User: The target is protein adenylyltransferase: MAEYNFRVNVMGMSEDVKKRREEILEIAASHGVRKTRIFGSVARGEDTPESDIDFLVEFEPDRSLIDQVALINDLEELLGRKVDVVTEKSLHWFIRDDVLREAISL

The starting binder is a nanobody, numbered sequentially along its chain rather than by an antibody scheme: QVQLQESGGGLVQAGGSLRLSCTTSGFTSPNAINSWFRQAPGEEREFVGAIKLATGRTDYADSVEGRFTISRDNAKNTFYLQMNSLKTEDTAVYYCARLRPGSYDFREAESYDVWGQGTQVTVSS

Modelled complex:
């Protein structure tokens, strides 16, 4: 069950993200990110060129909002699209469990 | 194909109560988020509140918090808007809507892909 769901999600992931996976992970690591996931329309392959790309990240303990803003800027430069970066604790409580269930590791 | 239909609108005195219903036909995901929006003449659609059909958890706009309650009856494929302590400012066409699967911008009307036809609620002083 879990293996099938992971395989289906990865196969549906947007090609823009797939093609840039290693570059995304390198940029995220440079800003102190330990774990990078995607969610939303990009994770399902349902995005358009105008869609935001939503990242769910886990930062090292000593990182701040400055690191988050810098990460957003660098990812937007790489991908040429609007990027949102959130952490598990910053998710609105109403949607948190849904996002965590949908999120796909890069 | 999913369709939504509102009912229960009408004329009510300020301070009164009214309950709206939204019935769903067609396939509905148990993880769906459904919402109520309203639109006064000449204004954009305004978020009223959302419900997660699977759990019954809700979230509301500040303007209606404490006065309006959303509930659901999954066996009837219906969810409700109970409006109490109504004010003349609540006068609007009320719409039910379904959040586009996988969207998380549940307060934004643009994120909804299925809408009902609307039901008029008029609150007289």
């Amino acid at each position: 069950m879990a293996e099938y769901n992971f395989r289906v999600n990865v196969m549906g992931m947007s090609e823009d993200v797939k093609k840039r996976r290693e570059e995304i992970l390198e940029i995220a690591a440079s800003h102190g990110v330990r774990k990078t996931r995607i969610f939303g329309s990009v994770a399902r392959g349902e995005d358009t060129p105008e869609s935001d790309i939503d990242f769910l990240v886990e930062f090292e303990p000593d990182r701040s909002l400055i690191d988050q803003v810098a990460l957003i800027n660098d990812l937007e430069e790489l991908l040429g699209r609007k990027v949102d970066v959130v952490t598990e604790k910053s998710l609105h409580w109403f949607i948190r469990d849904d996002v965590l269930r949908e999120a796909i590791s890069l | 194909q999913v369709q939504l239909q509102e009912s229960g609108g009408g004329l009510v005195q300020a301070g009164g109560s009214l309950r709206l219903s939204c019935t769903t036909s067609g396939f509905t995901s148990p993880n769906a988020i459904n919402s109520w929006f309203r639109q006064a003449p000449g204004e954009e659609r305004e978020f009223v509140g959302a419900i997660k059909l699977a759990t019954g958890r809700t979230d509301y706009a500040d303007s209606v918090e404490g006065r309006f309650t959303i509930s659901r009856d999954n066996a009837k494929n219906t969810f409700y808007l109970q409006m109490n302590s109504l004010k003349t400012e609540d006068t609007a066409v009320y719409y039910c809507a379904r959040l586009r699967p996988g969207s998380y911008d549940f307060r934004e009307a643009e994120s909804y892909d299925v809408w009902g036809q609307g039901t008029q609620v008029t609150v007289s002083s």

All structures and binding changes here are computed predictions, not measurements.

Would F106L strengthen how the binder grips the target?

Model: No, it weakens the predicted grip. The binder's F106, in CDR3, rests against the target's H92, F94 and I95, whereas the leucine mutant has no reliable placement on the target. Leucine is still hydrophobic, so the loss may come from giving up the reach and broad face of the ring. The starting design remains the current lead.

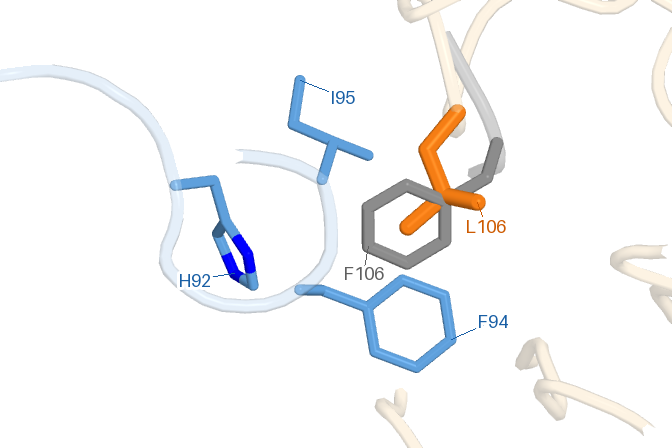
F106L beside target H92, F94 and I95, with the old side chain gray, the new one orange and target residues blue. In every panel, a dashed line is a polar contact in that particular model; only those that persist from model to model count as bonds in the text.

User: Label the mutant with K52L and Y104S as gain, loss or neutral for binding.

Model: A predicted loss. In CDR2, the binder's K52 lies against target F94, hydrogen-bonds to its backbone and forms a salt bridge with target D98. In CDR3, Y104 contacts target F39, I95, D98, V99 and E102, and hydrogen-bonds to E102. Leucine removes the charge and serine removes the ring. No dependable complex emerges, and this pair cannot show which change matters more.

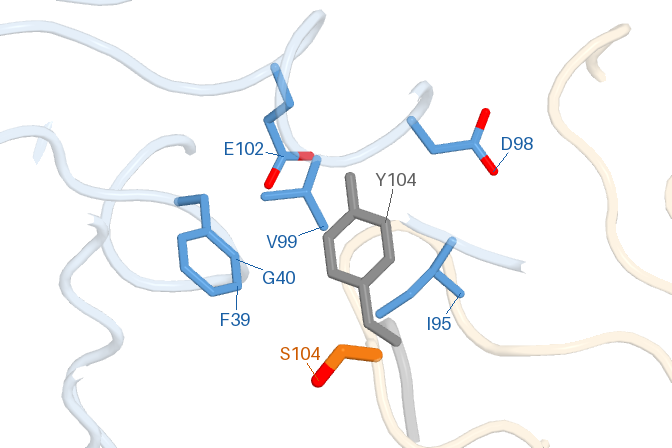
Y104S overlaid on the earlier pose, with target F39, G40, I95, D98, V99 and E102.

User: Is binding better after A50M, or not?

Model: Not better; it is predicted to be worse. The binder's A50, in CDR2, meets target F94 with just a methyl group. With methionine, the binding position becomes uncertain. There may be too little room beside the target's ring for a longer side chain, however hydrophobic.

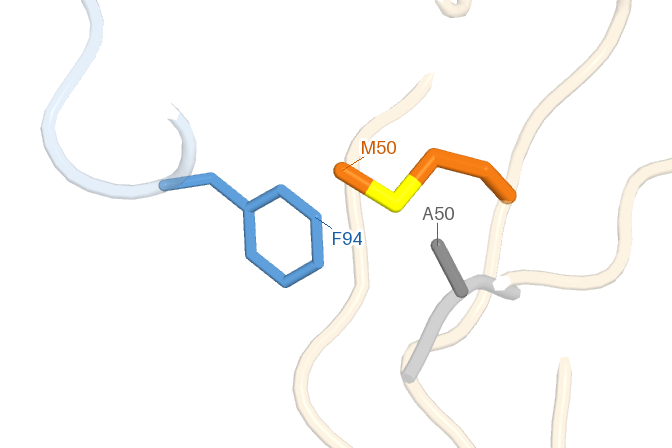
A50M next to target F94.

User: Does combining K52I and G102Y sacrifice binding strength?

Model: Yes, predicted strength is sacrificed. Isoleucine cannot supply K52's hydrogen bond to the target's F94 backbone or its salt bridge to D98. The binder's G102, in CDR3, hydrogen-bonds through its backbone to target R44, and tyrosine could crowd or stiffen that stretch of loop. The mutant has no trustworthy bound structure, and either replacement could be responsible.

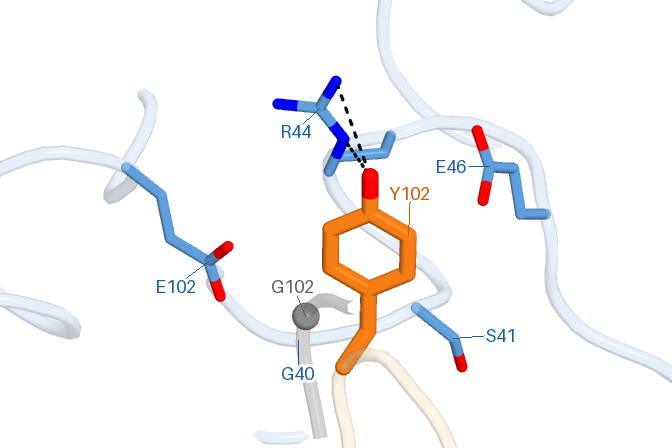
G102Y among target G40, S41, R44, E46 and E102.

User: Does K52V with Y104E disrupt the binder's association with the target?

Model: Yes, modelled association is disrupted, and no clear binding arrangement remains. Valine lacks the amine that K52 offers to target D98 and the F94 backbone. Glutamate puts a negative charge where Y104 lies near the target's acidic D98 and E102. Repulsion is plausible, though the replacements are not separated here.

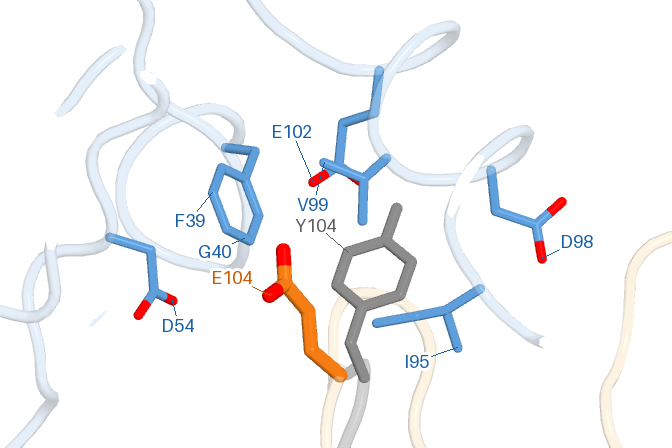
Y104E overlaid on the earlier pose, with target F39, G40, D54, I95, D98, V99 and E102.

User: Would I51N strengthen the grip?

Model: No, the grip is expected to weaken. The binder's I51, in CDR2, only grazes target F94, so its direct contact does not explain why the mutant lacks a settled position. Isoleucine may instead support the nanobody's fold between A50 and K52, a job that suits polar asparagine poorly.

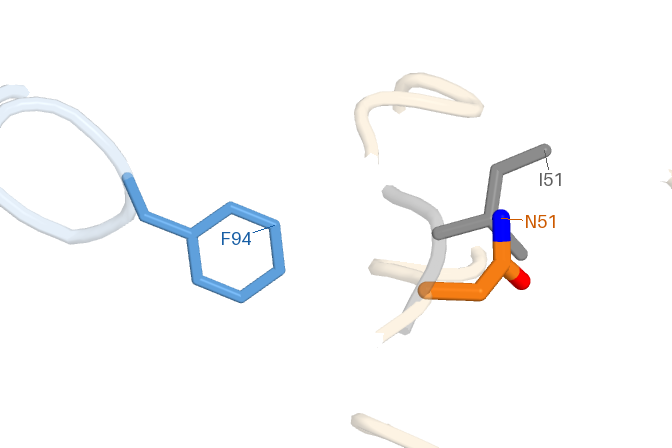
I51N near target F94.

User: Is I33Q a gain, a loss or neutral?

Model: A loss in computed binding. The binder's I33, in CDR1, presses against target F94, while the glutamine mutant cannot be placed with confidence. A polar amide is probably a poorer partner for that ring than a branched hydrocarbon.

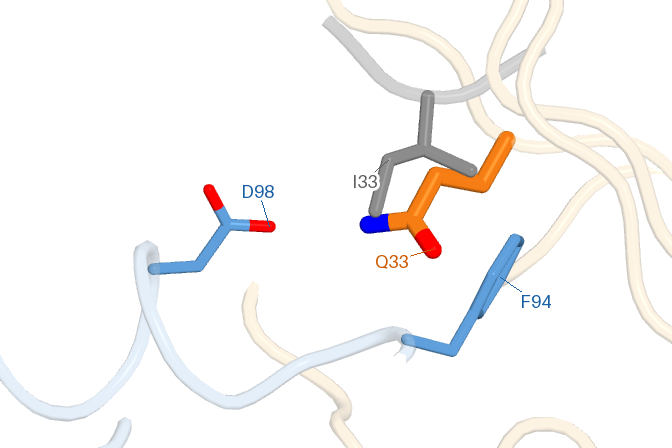
I33Q with target F94 and D98.

User: Is binding better after A50W, or not?

Model: No, the prediction is worse. Alanine's compact contact with target F94 gives way to an uncertain complex. Both methionine and tryptophan fare worse at binder position 50, which supports the inference that space there is tight.

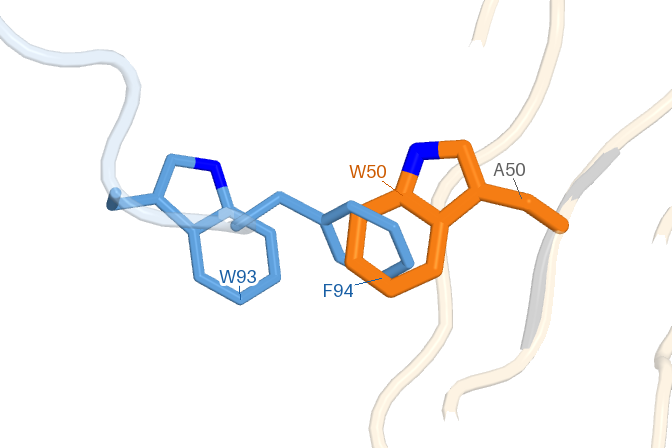
A50W overlaid on the earlier pose, beside target W93 and F94.

User: Does K52L alone sacrifice binding strength?

Model: Yes, it costs predicted strength even with Y104 intact, and leaves no well-defined complex. Leucine could offer target F94 a nonpolar surface, but it cannot bond to that residue's backbone or pair with target D98. Lysine's charged tip therefore seems important. The starting design is still the current lead.

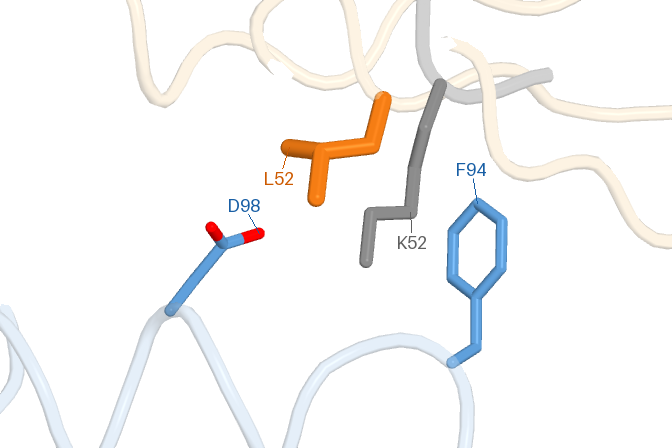
K52L with target F94 and D98.

User: Do R57I and P101R together disrupt association?

Model: No, predicted association is promoted. In the binder's CDR2, R57 only brushes target W93 and F94, whereas I57 settles against both rings, as suits a hydrophobic side chain. In CDR3, P101 hardly reaches target R44, but R101 lies along it and forms a salt bridge with target E46. That bridge may offset the cost of bringing two arginines together.

The binder's Y104 also stops packing against target E102. Neither replacement can take the credit alone, and both carry forward into the current lead.

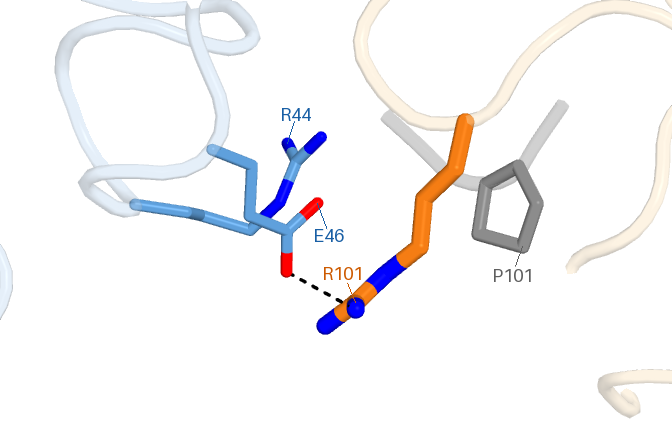
P101R beside target R44 and E46.

User: Would A50W with I57Y tighten the binder's hold?

Model: No, the modelled hold is far weaker. In the current lead, A50 touches target F94 and I57 contacts target W93 and F94. With large rings at both positions, no convincing bound arrangement appears, perhaps through crowding. A50W is already unfavorable alone, so this says little about tyrosine at 57.

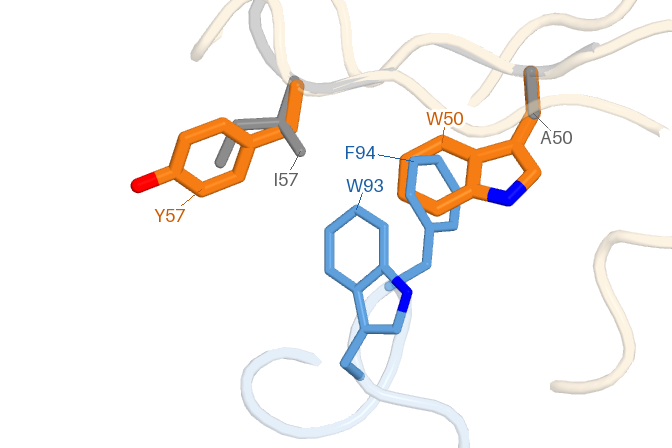
I57Y and A50W overlaid on the earlier pose, with target W93 and F94.

User: Label F106M as gain, loss or neutral.

Model: Neutral, with predicted binding about the same. Methionine keeps F106's contacts with target H92 and F94 but loses I95, while the binder's Y104 picks up target V86 and L91. Its flexible chain may fit better than branched leucine, although F106L is made in a different background. The current lead keeps F106.

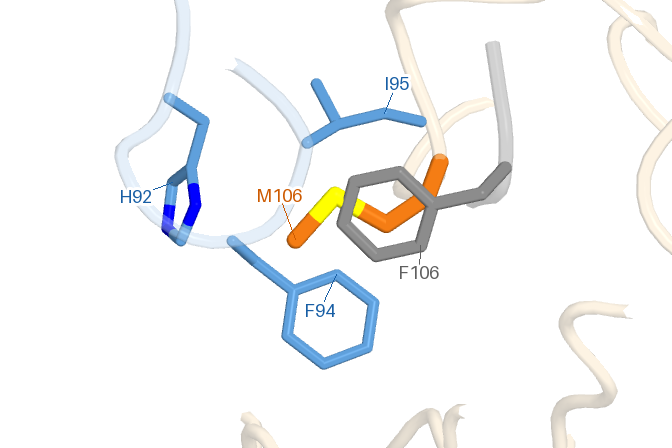
F106M with target H92, F94 and I95.

User: Is binding better after S103A, or not?

Model: Better, yes, in the prediction. The binder's S103, in CDR3, has no consistent target contact, and alanine only skims target I95. The clearer change is next door, where the binder's Y104 gains packing against target V86 and L91. Alanine may favor a loop shape that seats the tyrosine there. However, the same contacts appear with F106M without a gain, so they may not be the whole explanation. S103A joins the current lead.

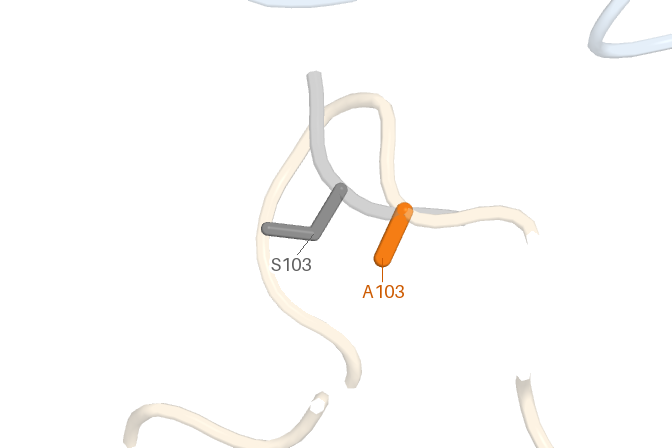
S103A, with no target residue near enough to be drawn.

User: Does K52R with R101Q sacrifice binding strength?

Model: Yes, a great deal of predicted strength. The binder's R52 keeps the salt bridge to target D98 and the hydrogen bond to the F94 backbone, but no longer packs against F94. Q101 still leans on target R44, yet loses its backbone hydrogen bond to that residue and the salt bridge to target E46. The binder's D59 also loses contact with target W93. Removing the like charge beside R44 apparently does not make up for these losses.

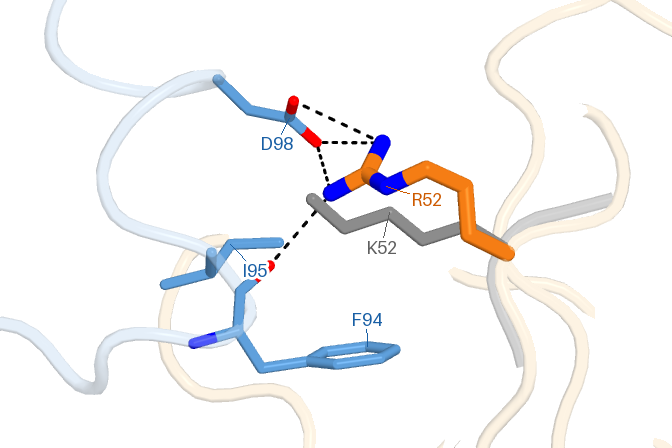
K52R with target F94, I95 and D98.

User: Does K52R by itself disrupt association?

Model: Yes, computed association is severely disrupted even with R101 retained. Where lysine engages target F94 and D98, the arginine mutant has no reliable binding position. Positive charge alone seems insufficient, and the broader guanidinium group may fit poorly where lysine's slim chain and amine sit.

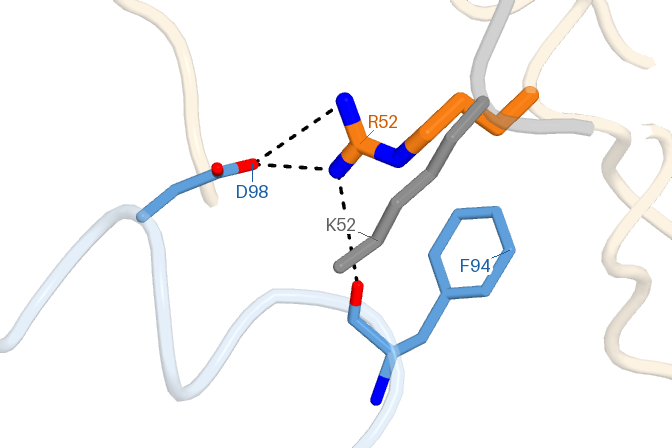
K52R beside target F94 and D98.

User: Would A103K strengthen the grip?

Model: No, it weakens the predicted grip. Lysine trades alanine's faint contact with target I95 for a faint one with target D52. The binder's Y104 loses target V86 and L91 and the hydrogen bond it makes to target D84 in the current lead. It instead contacts V99 and hydrogen-bonds to E102, as in the starting design. This suggests that position 103 acts mainly by influencing where the tyrosine sits. A103 stays.

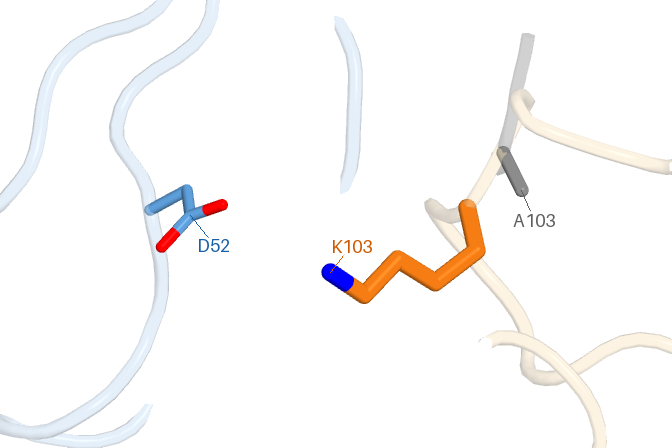
A103K near target D52.

User: Is S29P with D105R a gain, a loss or neutral?

Model: A predicted gain. In the binder's CDR3, D105 makes no lasting target contact, while R105 forms a salt bridge with target D84, so the reversed charge suits this acidic spot. Position 29, in CDR1, has no persistent target contact as either serine or proline. The bridge is the likelier explanation, but proline could help by stiffening its loop, and no mutant separates them. Both replacements enter the current lead.

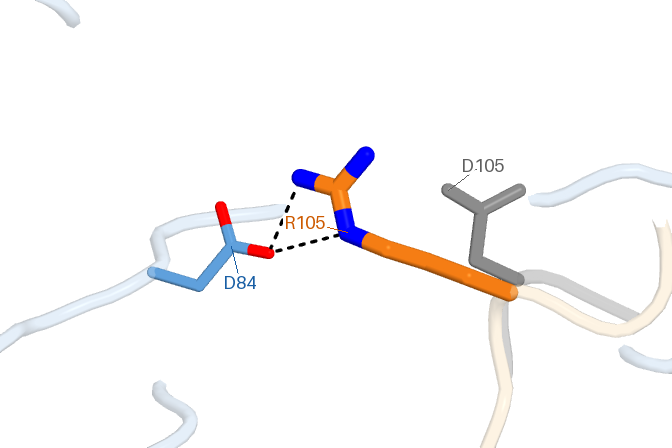
D105R beside target D84.

User: Which design comes out best overall?

Model: The one carrying S29P, R57I, P101R, S103A and D105R. It has a confidently modelled interface and is predicted to bind far better than the start.

Its sequence is: QVQLQESGGGLVQAGGSLRLSCTTSGFTPPNAINSWFRQAPGEEREFVGAIKLATGITDYADSVEGRFTISRDNAKNTFYLQMNSLKTEDTAVYYCARLRRGAYRFREAESYDVWGQGTQVTVSS

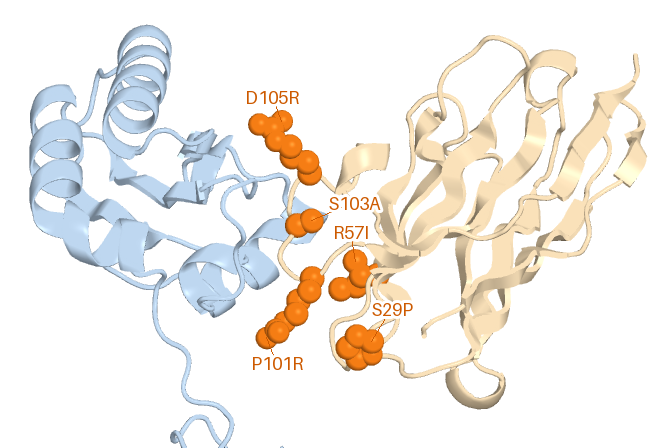
The whole final complex, with the target pale blue, the binder pale orange and side chains that differ from the start as orange spheres.

User: What does this target want from a binder?

Model: The predictions favor a close, largely hydrophobic fit around the target's W93 and F94. The binder surrounds F94 with I33, a small A50, I57, D59 and F106, with I57 and D59 also covering W93. Methionine is tolerated at 106. Position 52 favors lysine, which combines packing on target F94, a hydrogen bond to its backbone and a salt bridge to target D98.

In CDR3, they favor Y104 lying against target F39, V86, L91 and I95 and hydrogen-bonding to D84, with a small alanine beside it at 103. Arginines at 101 and 105 pair with target E46 and D84, though each improves the prediction only as part of a double replacement, having never been tried alone.

The predictions argue against bulk at binder position 50, polar amides at 33 or 51, leucine at 106, lysine at 103 and replacing K52, even with arginine. Changes at G102 and Y104 also call for caution, although they appear only alongside the loss of K52.